Client: The target is an H-type lectin domain-containing protein from Streptomyces.

Target sequence: MRITAERLRAGLLTGTVSITPAESVSATGSLFTGTYLRGTATVSFPVGTFTETPRIFLTGRSSVPGVLLEVNYTDQSENGMTVVIARQTSTLTVVDWLAVAA

Starting minibinder: WSPEEKAFIAEILDEAFRGAFRIARNRLRVQRSPEELARKAFGLILEWYAGILEKFGEEDPEFGELFFEKGREVVLEEARKDFQ

A model of the two together, with the target as the first chain:
């Protein structure tokens, strides 16, 4: 009885978050100059799930191949993360995520 | 494990593999068949879950068996959906 559902869940967590990007951002840079829409959402991990920041994997769902969609995260910790997306339209975007104990 | 405990663990593994597959599929190039997609996706997922499998598989060989059983089943099922 060394492994339990509680212990397993503490090592493998998945979910989704939905974001409608609405913050207009103007970017100027050597590789990109233009306007895009930014959105964020907070993902909270259940208390005690991880003892340190987990490995985080993300993917964004897009119905149109080739559309510009950036998906990333920030403020990651053992308690959660902030998912950030950027795209050209205010389209509701679903992000799948996976957190695996380090 | 009691039957209830085994079912709960299997449910967690099922959910975990479905979540991981959604990410793995988006990282792979177009595949010619659901079997090929499943094989390659499972390879990626095993790389991501290697530490969990090693830790819990060493503690309990029954976990390792269930892990691979659920992994093969779920990943192939999901891969077939992509080709429908």
């Amino acid at each position: 009885m060394r492994i339990t559902a509680e212990r397993l869940r503490a090592g493998l967590l998945t979910g989704t978050v939905s974001i409608t990007p609405a913050e207009s951002v103007s970017a100027t840079g050597s590789l990109f100059t233009g306007t895009y829409l930014r959105g964020t959402a907070t993902v909270s991990f259940p208390v005690g799930t991880f003892t340190e920041t987990p490995r985080i994997f993300l993917t964004g769902r897009s119905s149109v191949p080739g559309v510009l969609l950036e998906v990333n995260y920030t403020d990651q910790s053992e308690n959660g993360m902030t998912v950030v997306i950027a795209r050209q339209t205010s389209t509701l975007t679903v992000v799948d995520w996976l957190a695996v104990a380090a | 494990w009691s039957p209830e405990e085994k079912a709960f663990i299997a449910e967690i593994l099922d959910e975990a593999f479905r979540g991981a597959f959604r990410i793995a599929r988006n990282r792979l190039r177009v595949q010619r068949s659901p079997e090929e997609l499943a094989r390659k996706a499972f390879g990626l997922i095993l790389e991501w879950y290697a530490g969990i499998l090693e830790k819990f598989g060493e503690e309990d060989p029954e976990f390792g068996e269930l892990f691979f059983e659920k992994g093969r089943e779920v990943v192939l099922e999901e891969a077939r959906k992509d080709f429908q």

Consultant: All structures and binding outcomes here are computed, not measured, and reflect how a prediction model rates each variant's interface.

Client: The first step is Arg22Ser. The binder's Arg22 forms a salt bridge with target Asp96 but lies near target Arg61, another positive charge. What happens?

Consultant: The variant ranks about the same, so the parent sequence stays. Ser22 hydrogen-bonds to Asp96, and relief from repulsion may offset the lost salt bridge.

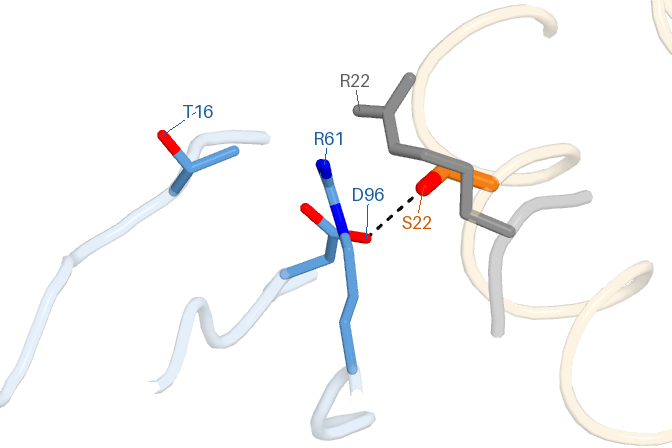
Arg22Ser, with the old side chain gray, the new one orange, and target Thr16, Arg61 and Asp96 blue. Throughout, dashed lines are the polar contacts of just the one model drawn; the description keeps to bonds found in a majority of the models.

Client: What about Trp48Ile in helix 2? The tryptophan rests against target Phe57, and its backbone hydrogen-bonds to target Arg55.

Consultant: It is predicted to be harmless, but isn't adopted. Isoleucine keeps both interactions, so the large ring appears dispensable.

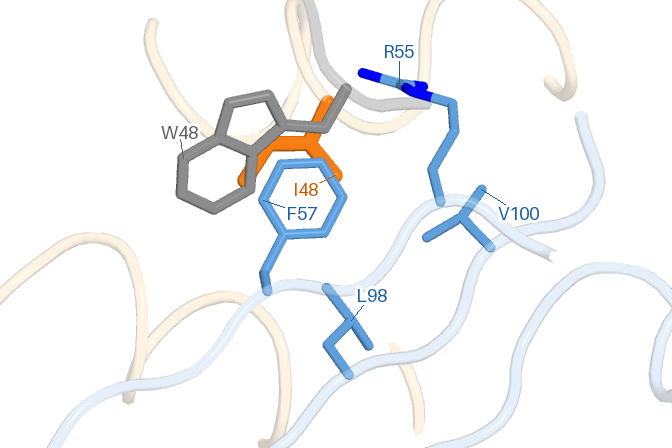
Trp48Ile beside target Arg55, Phe57, Leu98 and Val100.

Client: And Ala20Ile + Ile23Trp in helix 1? Ala20 grazes target Leu98, while Ile23 nestles against target Phe57, Thr59, Trp97 and Leu98.

Consultant: By the model, this variant is far less likely to bind, and it is dropped. It has no reliable placement on the target. Crowding is plausible, but either change could be responsible.

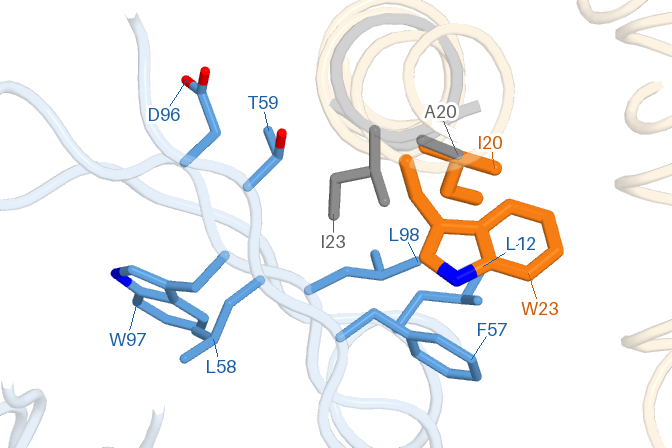
Ala20Ile + Ile23Trp overlaid on the parent's pose, near target Phe57, Thr59, Trp97 and Leu98.

Client: Arg22Tyr + Asp60Ile replaces the arginine paired with target Asp96 and a loop aspartate touching target Ile3. How does it fare?

Consultant: Predicted binding is essentially unchanged, and neither change is kept. Tyr22 only skims target Thr59, Arg61 and Asp96, while Ile60 still meets Ile3. The salt bridge again looks optional.

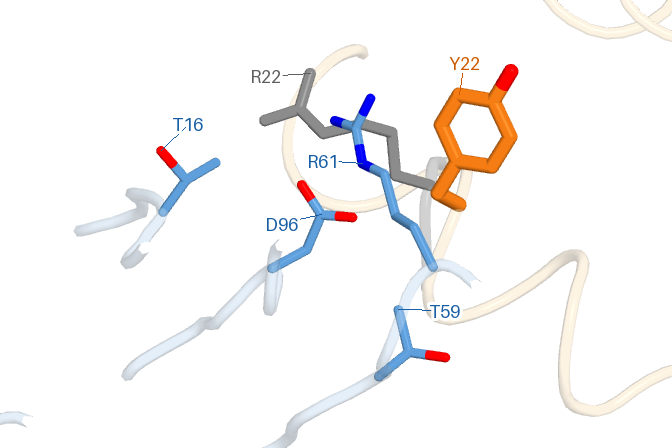
Arg22Tyr with target Thr16, Thr59, Arg61 and Asp96.

Client: What does Ile12Tyr + Ala20Trp do? In helix 1, Ile12 lies against Ala5, Leu8 and Arg9 of the target's helix, and Ala20 just reaches target Leu98.

Consultant: It ranks far lower and is set aside. With no dependable pose, contacts can't explain this. The rings may not fit, though their effects can't be separated.

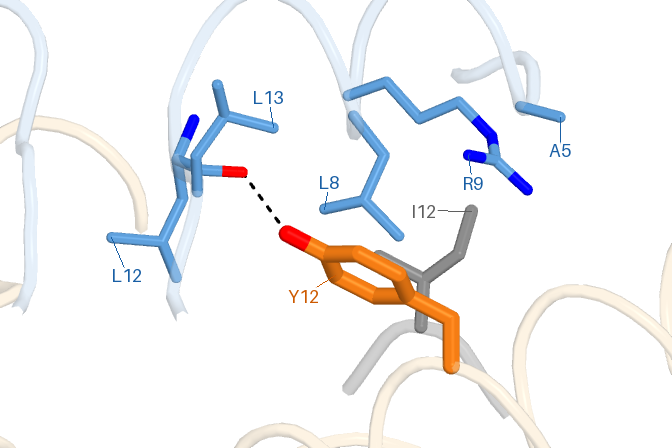
Ile12Tyr among target Ala5, Leu8, Arg9, Leu12 and Leu13.

Client: Next is Gly19Val, where the helix 1 glycine has only marginal contact with target Thr14.

Consultant: The modelled interaction gets much stronger, and this becomes the parent sequence. Val19 packs against Thr14, probably filling space over the target's strand that glycine leaves empty. Elsewhere, binder Ile52 trades target Gly11 for Val100, and binder Glu59 and Asp60 pick up target Met1 and Arg2, respectively.

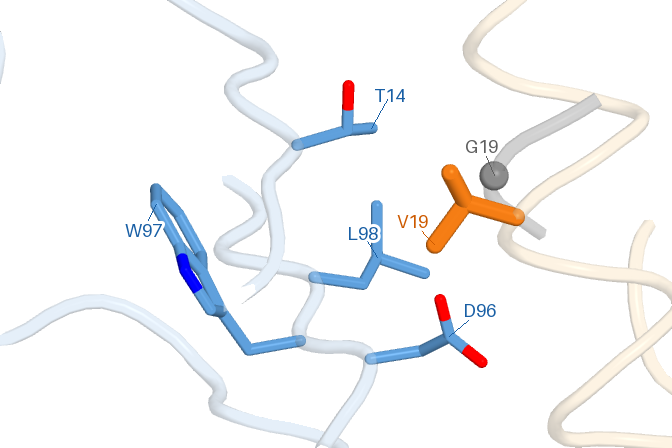
Gly19Val facing target Thr14, Asp96, Trp97 and Leu98.

Client: How about Ile52Leu? That helix 2 isoleucine now touches target Leu12 and Val100.

Consultant: The ranking hardly moves, so Ile52 stays. Leucine leans toward target Leu8 and Gly11 instead, apparently exchanging one nonpolar fit for a comparable one.

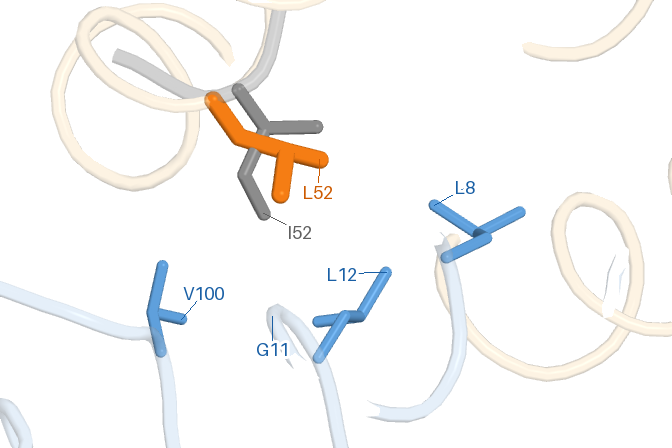
Ile52Leu with target Leu8, Gly11, Leu12 and Val100.

Client: And Ile23Asn + Arg27Val? Ile23 contacts target Phe57, Leu58, Thr59 and Leu98. Arg27, a helical turn along, brushes target Phe57 and Leu58.

Consultant: The pair is predicted to weaken binding greatly and is discarded. The model can't place it confidently. A polar amide probably suits this largely hydrophobic patch poorly, but Arg27Val may contribute too.

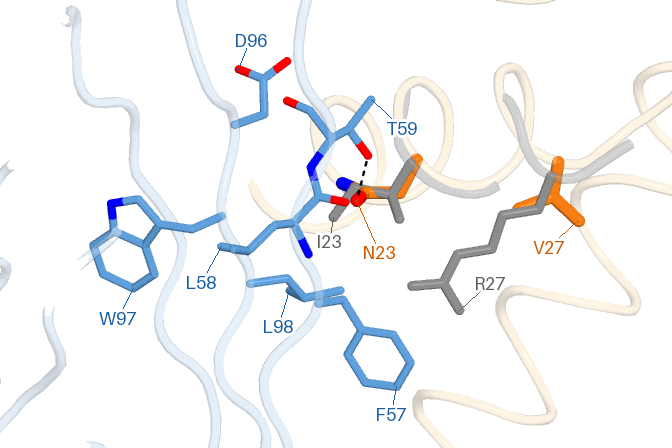
Ile23Asn + Arg27Val near target Phe57, Leu58, Thr59 and Leu98.

Client: What happens with Val19Asn, replacing the valine that sits on target Thr14?

Consultant: It ranks much lower, so valine remains. Asn19 still touches Thr14 and adds a hydrogen bond to the backbone of target Gly15. That bond may not repay the cost of stripping water from the amide.

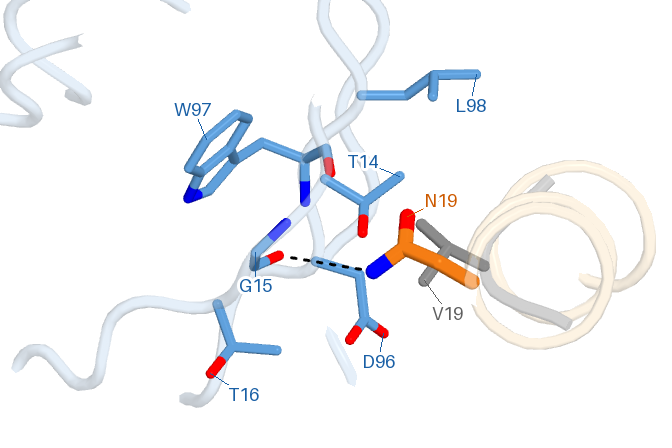
Val19Asn beside target Thr14, Gly15, Thr16 and Leu98.

Client: Then Glu59Ala. This loop glutamate touches target Met1 and Ile3, shares a backbone hydrogen bond with Met1, and forms a salt bridge with target Arg7.

Consultant: The variant is about as likely to bind, by the model, and the parent sequence stands. Ala59 retains only the backbone bond, suggesting that the side chain adds little.

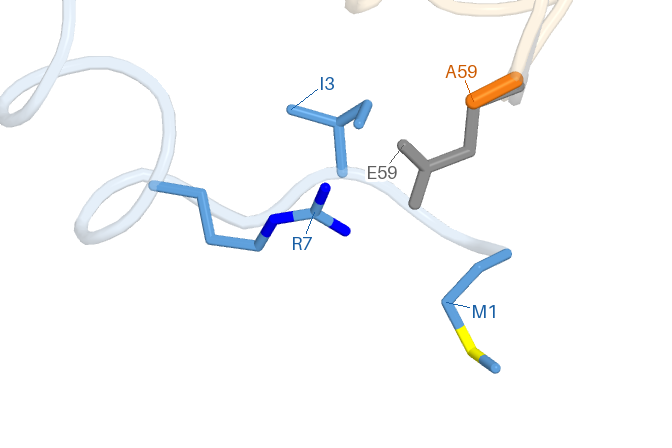
Glu59Ala with target Met1, Ile3 and Arg7.

Client: What of Ile23Thr, at the isoleucine covering target Phe57, Leu58, Thr59 and Leu98?

Consultant: The modelled interaction gets far weaker, and Ile23 is retained. Thr23 hydrogen-bonds to Thr59 but gives up the packing, and binder Asn26 loses its own bond to Thr59. This single change points to hydrophobic coverage as the position's job.

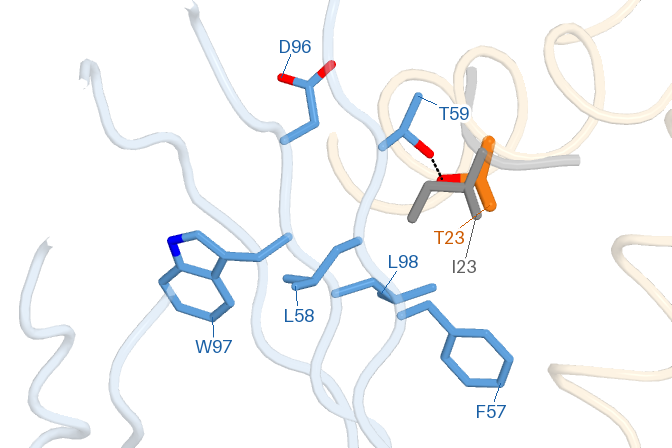
Ile23Thr facing target Phe57, Leu58, Thr59 and Leu98.

Client: How does Ala20Val + Ile52Tyr do? Ala20 lightly contacts target Leu98, and Ile52 lies on target Leu12 and Val100.

Consultant: It is predicted to be very harmful and isn't kept. No trustworthy pose emerges. Every variant enlarging Ala20 has fared badly, which suggests tight space, but each also enlarges another residue.

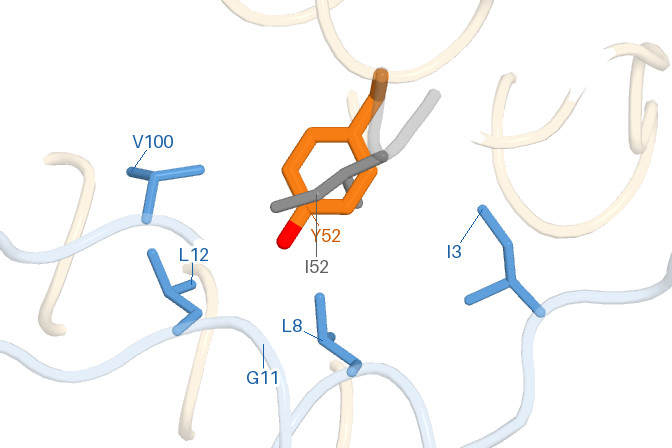
Ile52Tyr among target Ile3, Leu8, Gly11, Leu12 and Val100.

Client: And Phe8Glu + Gly51Thr? In the parent sequence, Phe8 in helix 1 only grazes target Ala5, and Gly51 in helix 2 has no consistent target contact.

Consultant: This ranks higher and becomes the parent sequence. Glu8 lies against target Ala5 and Arg9, forming a salt bridge with the latter. Thr51 hydrogen-bonds to the backbone of target Ala101 and touches Ala102. The charge pairing, the added reach to the target's tail, or both could explain the gain.

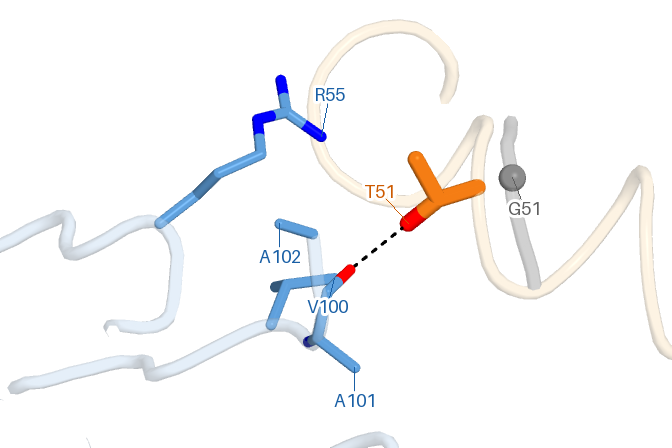
Gly51Thr near target Arg55, Val100, Ala101 and Ala102.

Client: Next comes Tyr49Ile + Glu59Asp. Tyr49 in helix 2 covers target Leu12, Leu98 and Val100, while Glu59 engages target Met1, Ile3 and Arg7.

Consultant: Predicted binding weakens sharply, so both are rejected. Ile49 makes no lasting target contact, and Asp59 scarcely reaches Met1. Since alanine was tolerated at 59, lost packing at 49 is the likelier cause, though this step doesn't isolate it.

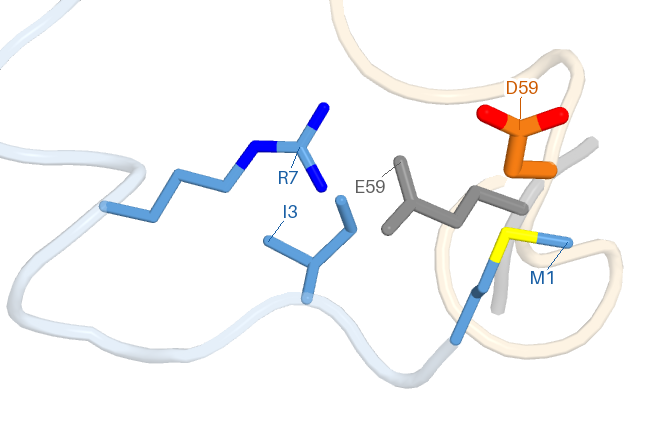
Glu59Asp with target Met1, Ile3 and Arg7.

Client: What about Trp1Ser + Tyr49Met? The binder's N-terminal Trp1 touches target Arg2 and hydrogen-bonds to the backbone of target Ile3. Tyr49 lies on target Leu12, Leu98 and Val100.

Consultant: The pair is predicted to strengthen binding, and both enter the parent sequence. Ser1 touches target Met1 and hydrogen-bonds to its backbone, and binder Lys6 and Ile9 also meet Met1. Met49 holds on to Leu12 and Leu98, perhaps because its long, flexible chain reaches where isoleucine can't. Neither change can be credited alone.

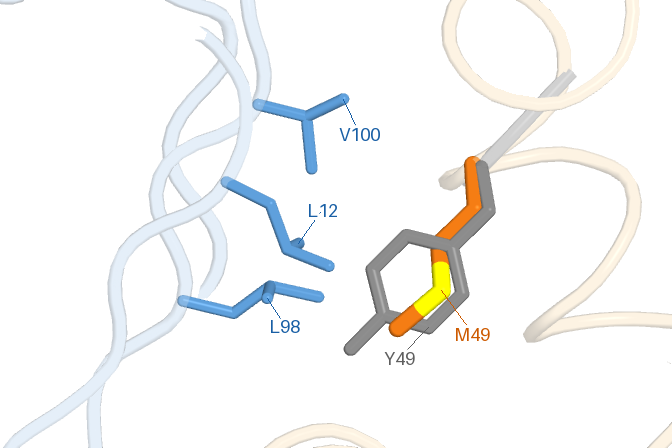
Tyr49Met against target Leu12, Leu98 and Val100.

Client: And Leu44Ile + Gly64Lys, in helices 2 and 3? Neither old residue has a stable contact with the target.

Consultant: The variant ranks about level and isn't carried forward. Neither new residue engages the target either, which probably explains why.

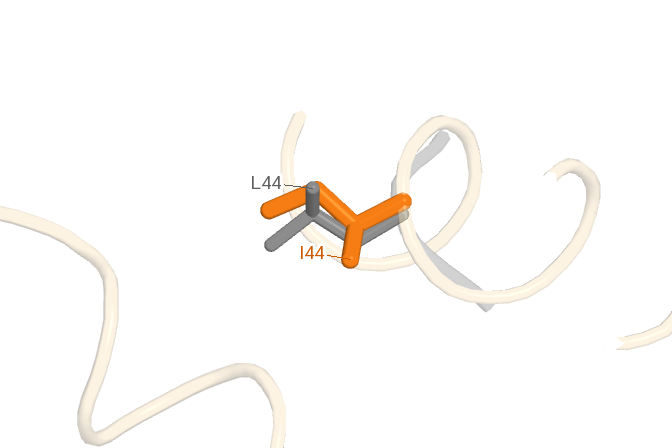
Leu44Ile, with no target residue close enough to draw.

Client: Which design ranks highest overall?

Consultant: The one carrying Trp1Ser + Phe8Glu + Gly19Val + Tyr49Met + Gly51Thr. It ranks far above the start, with a confidently predicted interface.

Final sequence: SSPEEKAEIAEILDEAFRVAFRIARNRLRVQRSPEELARKAFGLILEWMATILEKFGEEDPEFGELFFEKGREVVLEEARKDFQ

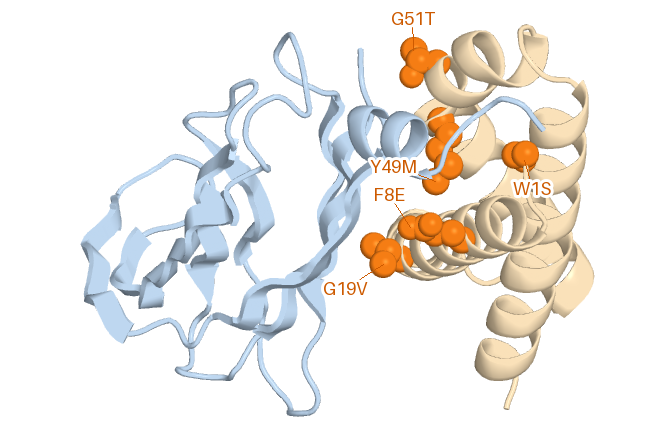
The final complex, with the target pale blue, the binder pale orange, and side chains differing from the start as orange spheres.

Client: So what does this target want from a binder?

Consultant: The predictions favor well-fitted hydrophobic side chains across its strands. The clearest cases are binder Val19 on target Thr14, and binder Ile23 on the patch around target Phe57 and Leu98. Binder position 49 seems to need the reach of methionine or tyrosine, while 52 accepts isoleucine or leucine and 48 accepts tryptophan or isoleucine. Binder Ile12, Phe56 and Phe63 pack around target Leu8, though none is varied alone.

Around that core, the predictions favor polar partners: binder Glu8 for target Arg9, and binder Ser1 and Thr51 for the backbone at the target's two ends, all on evidence from paired changes. The salt bridges from binder Arg22 and Glu59 look expendable.

By the model, avoid polar replacements at binder positions 19 and 23, even when they add a hydrogen bond. Be wary, too, of isoleucine at 49, anything larger than alanine at 20, and aromatic rings at 12, 23 or 52, although those warnings rest on combined changes.